Reading the interface of a minibinder for a bacterial DUF2780 protein

The target is a bacterial DUF2780 domain-containing protein: MELIQMLTSQLGVSEEQAKGGSGLLFKLAKDKLDDGEFGQLAGAIPQIESLIDAAPETGGGMAGALGGLASSLGGDAGKLGTMATLASGFQSLKLNPAMASKFAPVIMSFVQSQGGEGLQELLKKAMK

The starting design is a minibinder of 64 residues: SEQFIKKLRAATRAYIEKHGPLTWDQPEVMRIVREVADEYGMDEKDTYLMFQAFWLLFQFEANS

The two are predicted to dock like this:
């Protein structure tokens, strides 16, 4: 799989980390995009569902703790909760957040090569 | 509490400004996390997760 080879070669991560990390980001996209938008992404990435299945489970206890704090803060609750879920997943893969933050640009570049700026913009929308 | 969240957000931003977005110094991160957690009586693991969440939030905002 070309995306996994890009991640392992460019970031120096294992194949398991590349599959799990990309799976976390694509799972976020699936959760945030409507079926039509996600369908466009899935059309360009046939293996997307297998990558999503490879994503590590993300922590219920930590999400609950942030949910309690976020309800007292209001506006940023969703974004912070999303980032916490993502951080939990990368931590279970033994990837520090600096390495995890490099996944998005590599995935964006791959997605652009497969489906152009329109598909890249869909993925950016899902991450916001 | 709101003050805890504001303190941790500021500490995370200060770390990024000092060390840059490409450097993850685990001992330094944990020192900051423990200091803030102790100051507000918060769990260390929850505080560490929130530090990581703010880190990612700042990275995506800077790149969007």
């Amino acid at each position: 799989m070309e995306l996994i080879q890009m991640l392992t070669s460019q970031l120096g991560v294992s194949e398991e980390q590349a599959k799990g990390g990309s799976g976390l980001l694509f799972k976020l996209a699936k959760d945030k995009l409507d079926d039509g938008e996600f369908g466009q992404l899935a059309g360009a990435i046939p293996q997307i569902e297998s990558l999503i299945d490879a994503a590590p489970e993300t922590g219920g206890g930590m999400a609950g703790a942030l949910g309690g704090l976020a309800s007292s803060l209001g506006g940023d609750a969703g974004k912070l909760g999303t980032m916490a879920t993502l951080a939990s997943g990368f931590q279970s893969l033994k990837l520090n957040p600096a390495m995890a933050s490099k996944f998005a640009p590599v995935i964006m570049s791959f997605v652009q090569s497969q489906g152009g700026e329109g598909l890249q913009e869909l993925l950016k929308k899902a991450m916001k | 509490s709101e003050q805890f969240i504001k303190k941790l957000r500021a500490a995370t931003r200060a770390y990024i400004e000092k060390h840059g977005p490409l450097t993850w110094d685990q001992p330094e991160v944990m020192r900051i996390v423990r200091e803030v957690a102790d100051e507000y009586g918060m769990d260390e693991k929850d505080t560490y997760l929130m530090f990581q969440a703010f880190w990612l939030l700042f990275q995506f905002e800077a790149n969007s």

The site is mostly helical. The target's L66, L69, L73, L80, M83, L86 and A87 form a hydrophobic surface, which continues past P97 and A98 toward the polar S101. The binder lays its third helix along this surface, with further contacts from its first helix and the loop around its W24. All structures and outcomes here are computer predictions, not measurements.

Problem: How does D46Y+L49F, which puts two aromatic rings on the binder's third helix, compare with the start?

Solution: It is predicted to weaken binding, so the starting design stays. Binder D46 has no stable contact, while L49 nestles among the target's M62, L66, A87 and S88. A ring may fit poorly there, but the variant cannot be placed reliably, so its contacts offer no explanation.

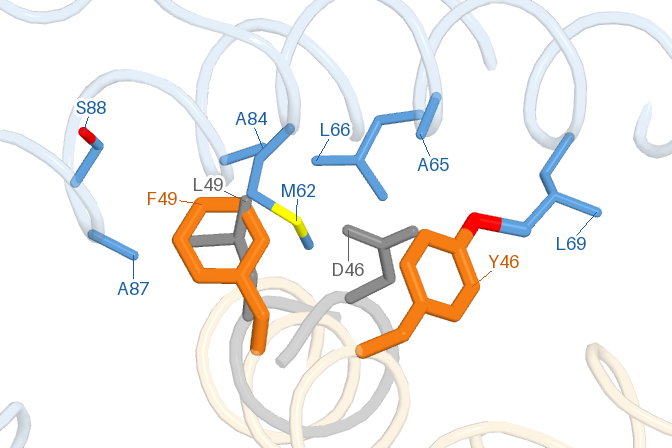
D46Y+L49F is shown near target M62, L66, A87 and S88, with old side chains gray, new ones orange and target residues blue. Each close-up shows one of several predicted models, with close polar atoms joined by dashes; only those that persist from model to model count as bonds in the text.

Problem: What does E2Q+Q59F do, removing a charge from the first helix and adding a ring to the third?

Solution: The pair brings a predicted gain and becomes the best design so far. Binder position 2 loses its contact with target L73, while F59 lies against target S101, as the glutamine does. Binder L22, W24 and F60 gain contacts with target K102, A98 and M127, respectively. The ring may help seat this end of the interface, though the trial does not separate the mutations.

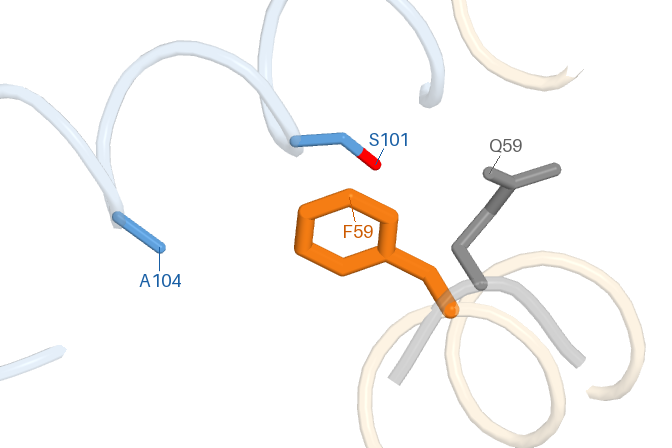
Q59F is shown beside target S101 and A104.

Problem: How does the binder fare with L22I+L56A, in the loop and third helix?

Solution: The predicted loss is large, and neither mutation is kept. Binder L22 touches target K102, and L56 rests on target M83, L86 and A87. The variant's placement is uncertain, but cutting leucine back to a methyl group plausibly leaves a hollow in the middle of the interface.

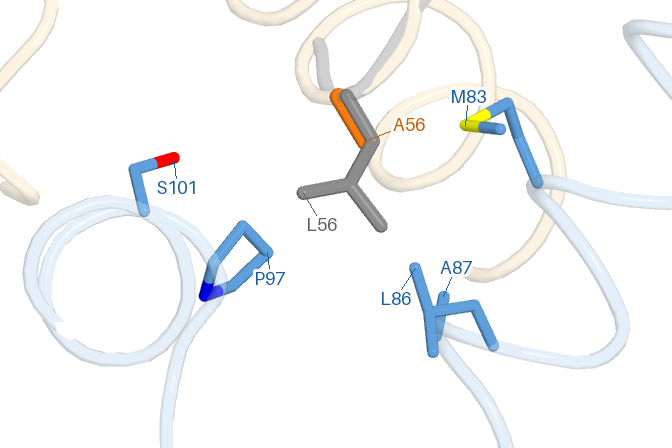
L56A is overlaid on the earlier design's pose, near target M83, L86 and A87.

Problem: What happens when F54W enlarges a ring on the third helix?

Solution: It is predicted to be tolerated, with no clear benefit, so F54 stays. Either ring meets target L80, and binder W55 gains a contact with target S101. Phenylalanine seems to cover that leucine well enough.

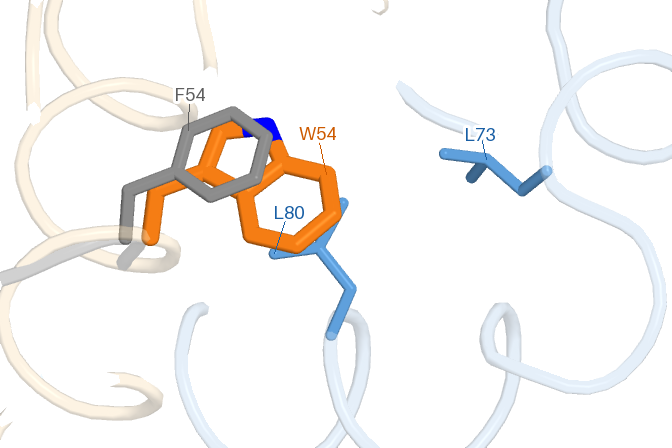
F54W is shown with target L73 and L80.

Problem: What follows from L49W+N63G, both on the third helix?

Solution: The calculation disfavors the pair, and it is dropped. Binder position 63 has no lasting contact either way. L49 touches target L66, A84, A87 and S88, whereas W49 meets A87, F90, Q91 and P97. The binder shifts, and its A53 loses target L80 and A84 while its first helix gains L80 and M83. The tryptophan may be too bulky for the original fit.

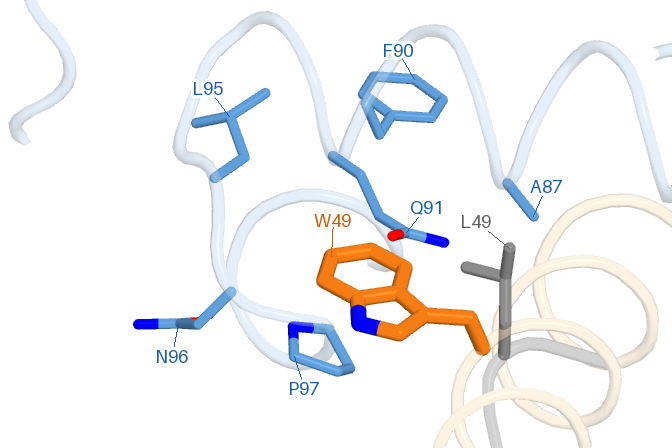
L49W is shown near target A87, F90, Q91 and P97, with the old binder overlaid on the new pose.

Problem: How does P21F+D46L, in the loop and third helix, compare with the best design so far?

Solution: It is predicted to strengthen binding, and both mutations are carried forward. Binder D46 only grazes target M62, but L46 settles against M62 and L66. Position 21 stays at the fringe, near target A98, and a few contacts come and go elsewhere. Replacing a charge with leucine beside nonpolar side chains is the likelier cause, although it is not tested alone.

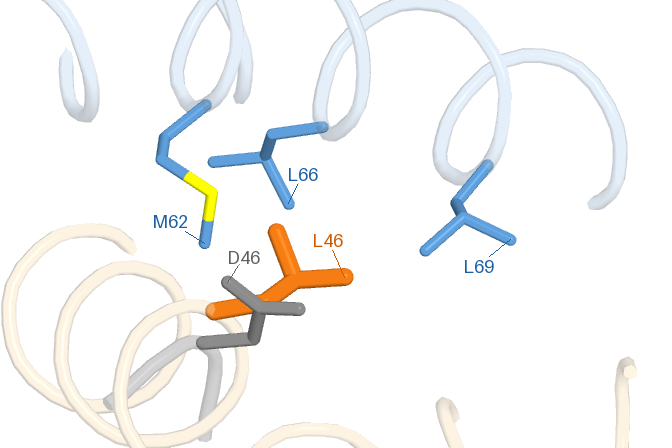
D46L is shown beside target M62, L66 and L69.

Problem: What is the effect of W55F, a smaller ring on the third helix?

Solution: The mutation is predicted to be advantageous and joins the best design so far. F55 keeps the tryptophan's contacts with target P97 and A98 but gives up S101. Meanwhile binder F59 reaches target A104, and binder L22 touches target K102. The smaller ring may let nearby side chains settle closer.

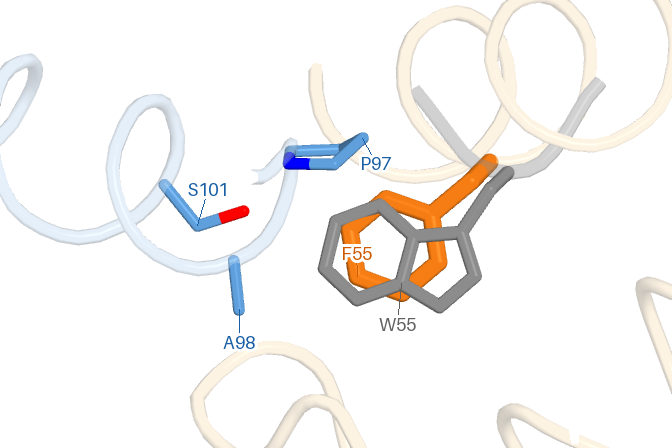
W55F is shown with target P97, A98 and S101.

Problem: And the opposite exchange one turn along the helix, F59W?

Solution: This is a predicted loss, so F59 stays. The tryptophan retains target S101 and A104 and adds P105. The contacts do not explain the result, a reminder that touching more of the target need not mean fitting it better.

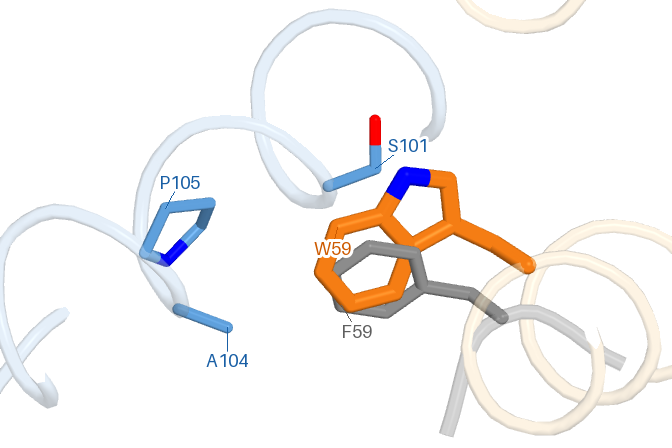
F59W is shown with target S101, A104 and P105.

Problem: How does Q2K+A53V, in the first and third helices, fare?

Solution: It is predicted to be severely damaging and is set aside. Binder position 2 skims target L73 before and after. V53 meets the same target L80, M83 and A84 as alanine, but binder L49 loses target A84 and binder F54 loses target L80. Valine branches close to the backbone and may wedge the helices apart, though the lysine could also contribute.

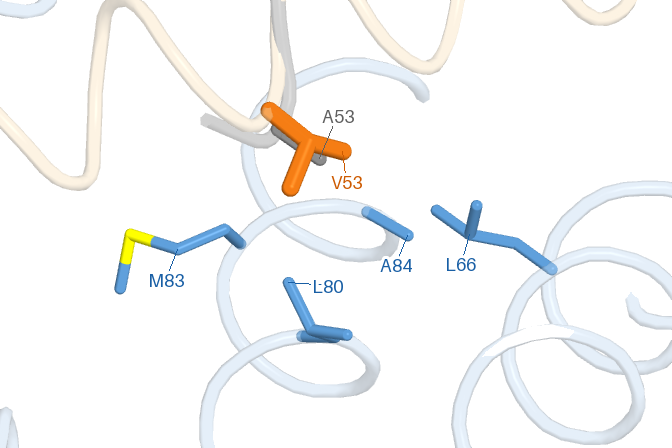
A53V is shown among target L66, L80, M83 and A84.

Problem: What about A53M+L57V, which lengthens one side chain on the third helix and shortens another?

Solution: The pair is predicted to weaken binding and is not kept. M53 retains alanine's partners, yet binder L49 and F54 again lose target A84 and L80. V57 holds target M83 but not K79, which forms a salt bridge with binder E61. The repeated losses suggest that position 53 has little spare room, even for a flexible side chain.

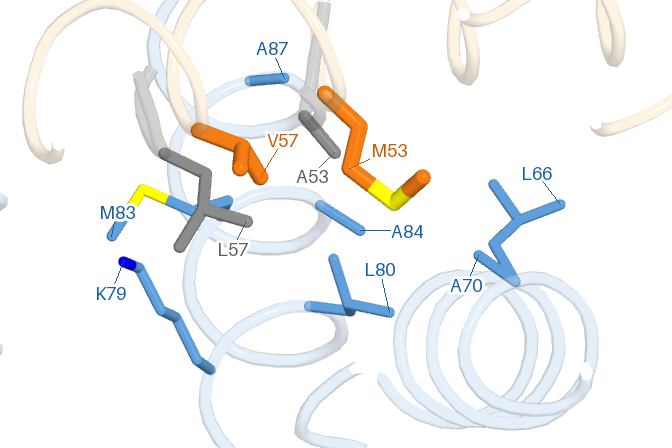
A53M+L57V is shown near target K79, L80, M83 and A84.

Problem: What comes of Q2R+T23V, in the first helix and the loop?

Solution: Predicted binding is about the same, and the best design so far stands. Binder position 2 trades a glancing contact with target L73 for one with S72, and position 23 still just brushes target A98. Both seem too peripheral for these mutations to matter.

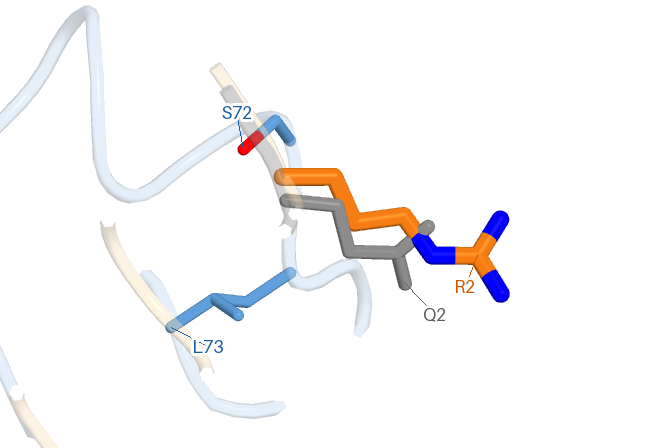
Q2R is shown beside target S72 and L73.

Problem: What happens when L22A trims a side chain in the loop?

Solution: It is predicted to be tolerated, without a gain, so L22 remains. The leucine leans on target K102, whereas alanine engages it through a backbone hydrogen bond. This suggests that the leucine is dispensable, and points to L56A as the main cause of the predicted loss with L22I+L56A.

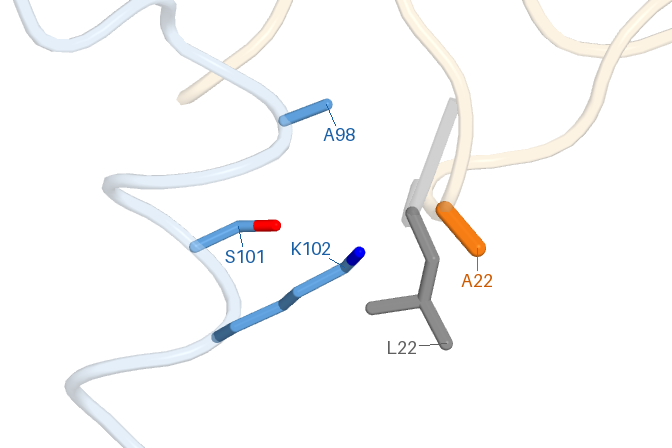
L22A is shown near target A98, S101 and K102.

Problem: How does W24F+F59K, a smaller loop ring and a new charge on the third helix, compare?

Solution: It is disfavored by the calculation and dropped. Binder F24 keeps target N96 and P97 but loses A98, while K59 keeps target S101 but loses A104. Binder S64 also parts from target K128. Each mutation uncovers a small nonpolar patch, so either could be responsible.

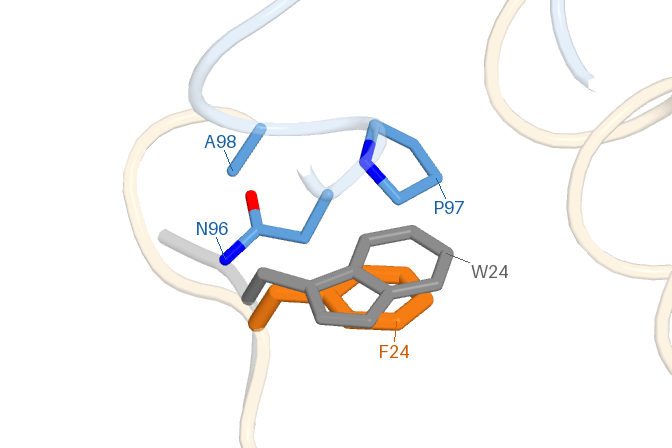
W24F is shown with target N96, P97 and A98.

Problem: What do two polar side chains on the third helix, L57E+F59N, bring?

Solution: They bring a predicted loss and are not retained. E57 stays against target K79 but loses the leucine's contact with M83. N59 forms a hydrogen bond to target S101 but no longer reaches A104, and binder A53 loses target L80. The polar pairings apparently do not repay the lost hydrophobic contact.

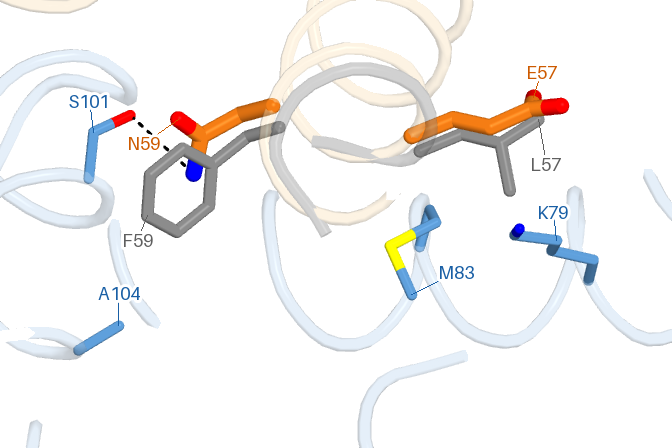
L57E+F59N is shown with target K79, M83, S101 and A104.

Problem: What does L22D do, placing an acid in the loop near target K102?

Solution: The mutation is predicted to be neutral, and L22 stays. Like alanine, aspartate replaces the leucine's contact with a backbone hydrogen bond to target K102. No salt bridge appears, so opposite charges need not pair simply because they are close.

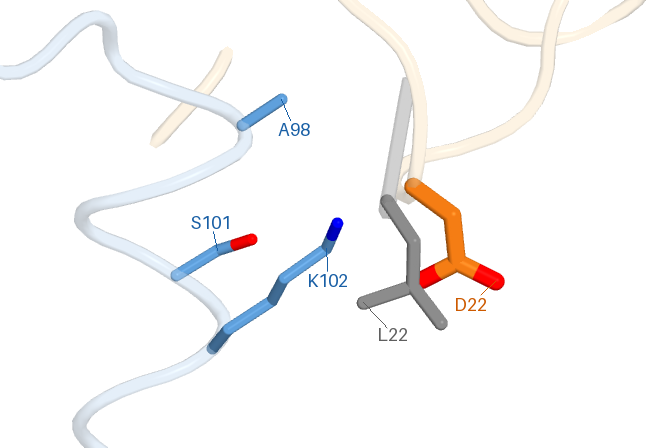
L22D is shown near target A98, S101 and K102.

Problem: How does L22V+L56I fare, exchanging two leucines for residues that branch nearer the backbone?

Solution: It is predicted to be damaging, and both leucines remain. V22 still touches target K102. I56 keeps target M83, A87 and P97 but loses L86. Since binder position 22 accepts quite different residues, the likelier cause is that isoleucine lacks leucine's reach at position 56.

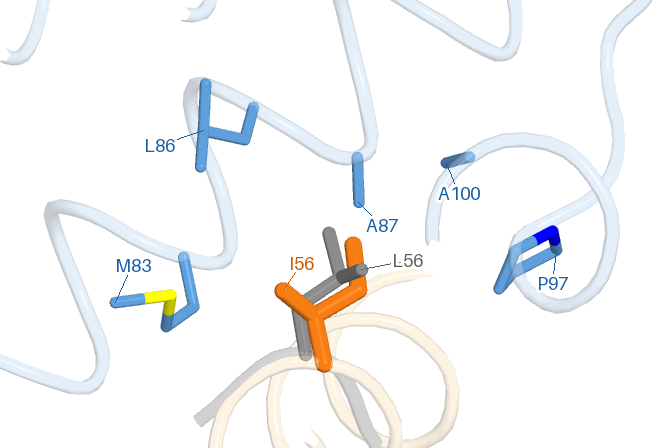
L56I is shown among target M83, L86, A87 and P97.

Problem: What is the effect of S1N+Q52K, at the binder's amino terminus and on its third helix?

Solution: The calculation strongly disfavors the pair, which is dropped. Position 1 makes only a faint contact either way. Binder Q52 rests on target P97, whereas K52 instead forms a hydrogen bond to target Q91. Binder L22, W24 and F55 lose target K102, N96 and A98, respectively, suggesting that the lysine unsettles this whole side of the interface, though it is not tested alone.

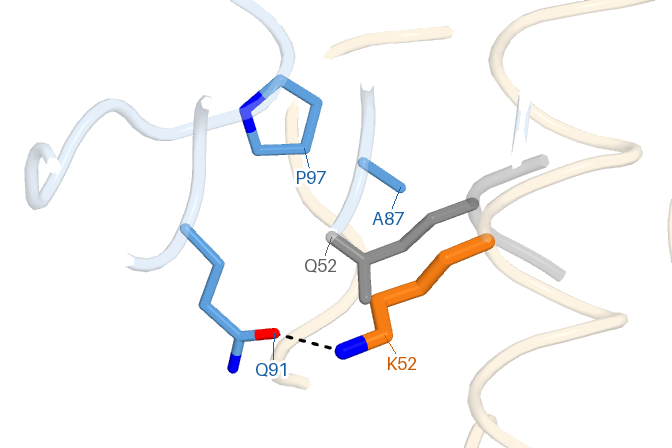
Q52K is shown with target A87, Q91 and P97.

Problem: What results from L46K+F59I, toward opposite ends of the third helix?

Solution: The pair is predicted to weaken binding and is not kept. Binder L46 lies against target L66, but K46 merely brushes target A65. I59 retains target S101 and loses A104. Binder M50 gains target L69, which apparently does not offset the reduced nonpolar contact at both ends.

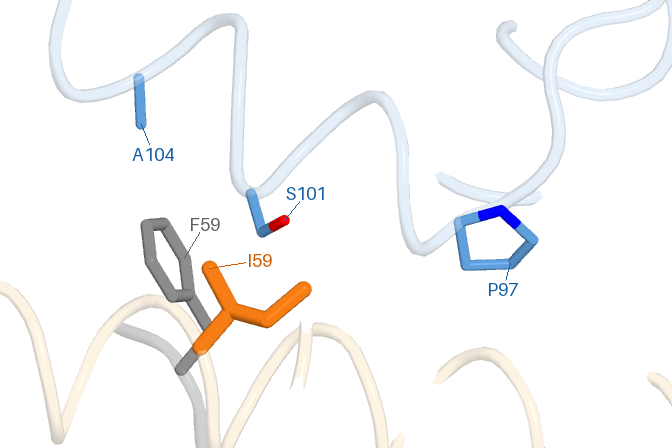
F59I is shown near target P97, S101 and A104.

The best design overall carries E2Q+P21F+D46L+W55F+Q59F and shows a large predicted gain over the start, with a confidently modelled interface. Its sequence is: SQQFIKKLRAATRAYIEKHGFLTWDQPEVMRIVREVADEYGMDEKLTYLMFQAFFLLFFFEANS

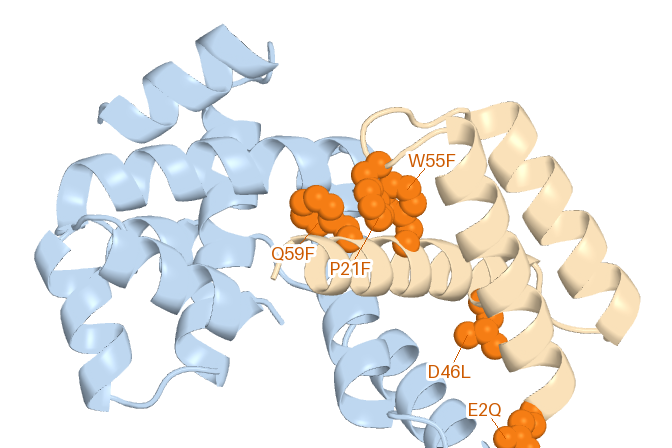
The final complex is shown with the target pale blue, the binder pale orange and the side chains that differ from the start as orange spheres.

The predictions favor a binder whose third helix presents a closely fitted, largely hydrophobic face. At its center they prefer a small alanine at 53 against target L80, M83 and A84, and leucine at 56 reaching target L86. Leucines at binder positions 46 and 49 suit the patch around target M62 and L66, and leucine at 57 covers target M83. Phenylalanine is favored over tryptophan at 55, against target P97 and A98, and at 59, against target S101 and A104, while either ring serves at 54. Binder Q52 and W24 complete the fit around target P97. Apart from the ring comparisons at 54, 55 and 59, these preferences are inferred from paired mutations.

Binder positions 2, 22 and 23 appear to allow more freedom. The predictions argue against extra bulk at 49 or 53, a shorter or differently branched residue at 56, lysine at 52, and polar or charged side chains at 46, 57 or 59, even where a new hydrogen bond forms.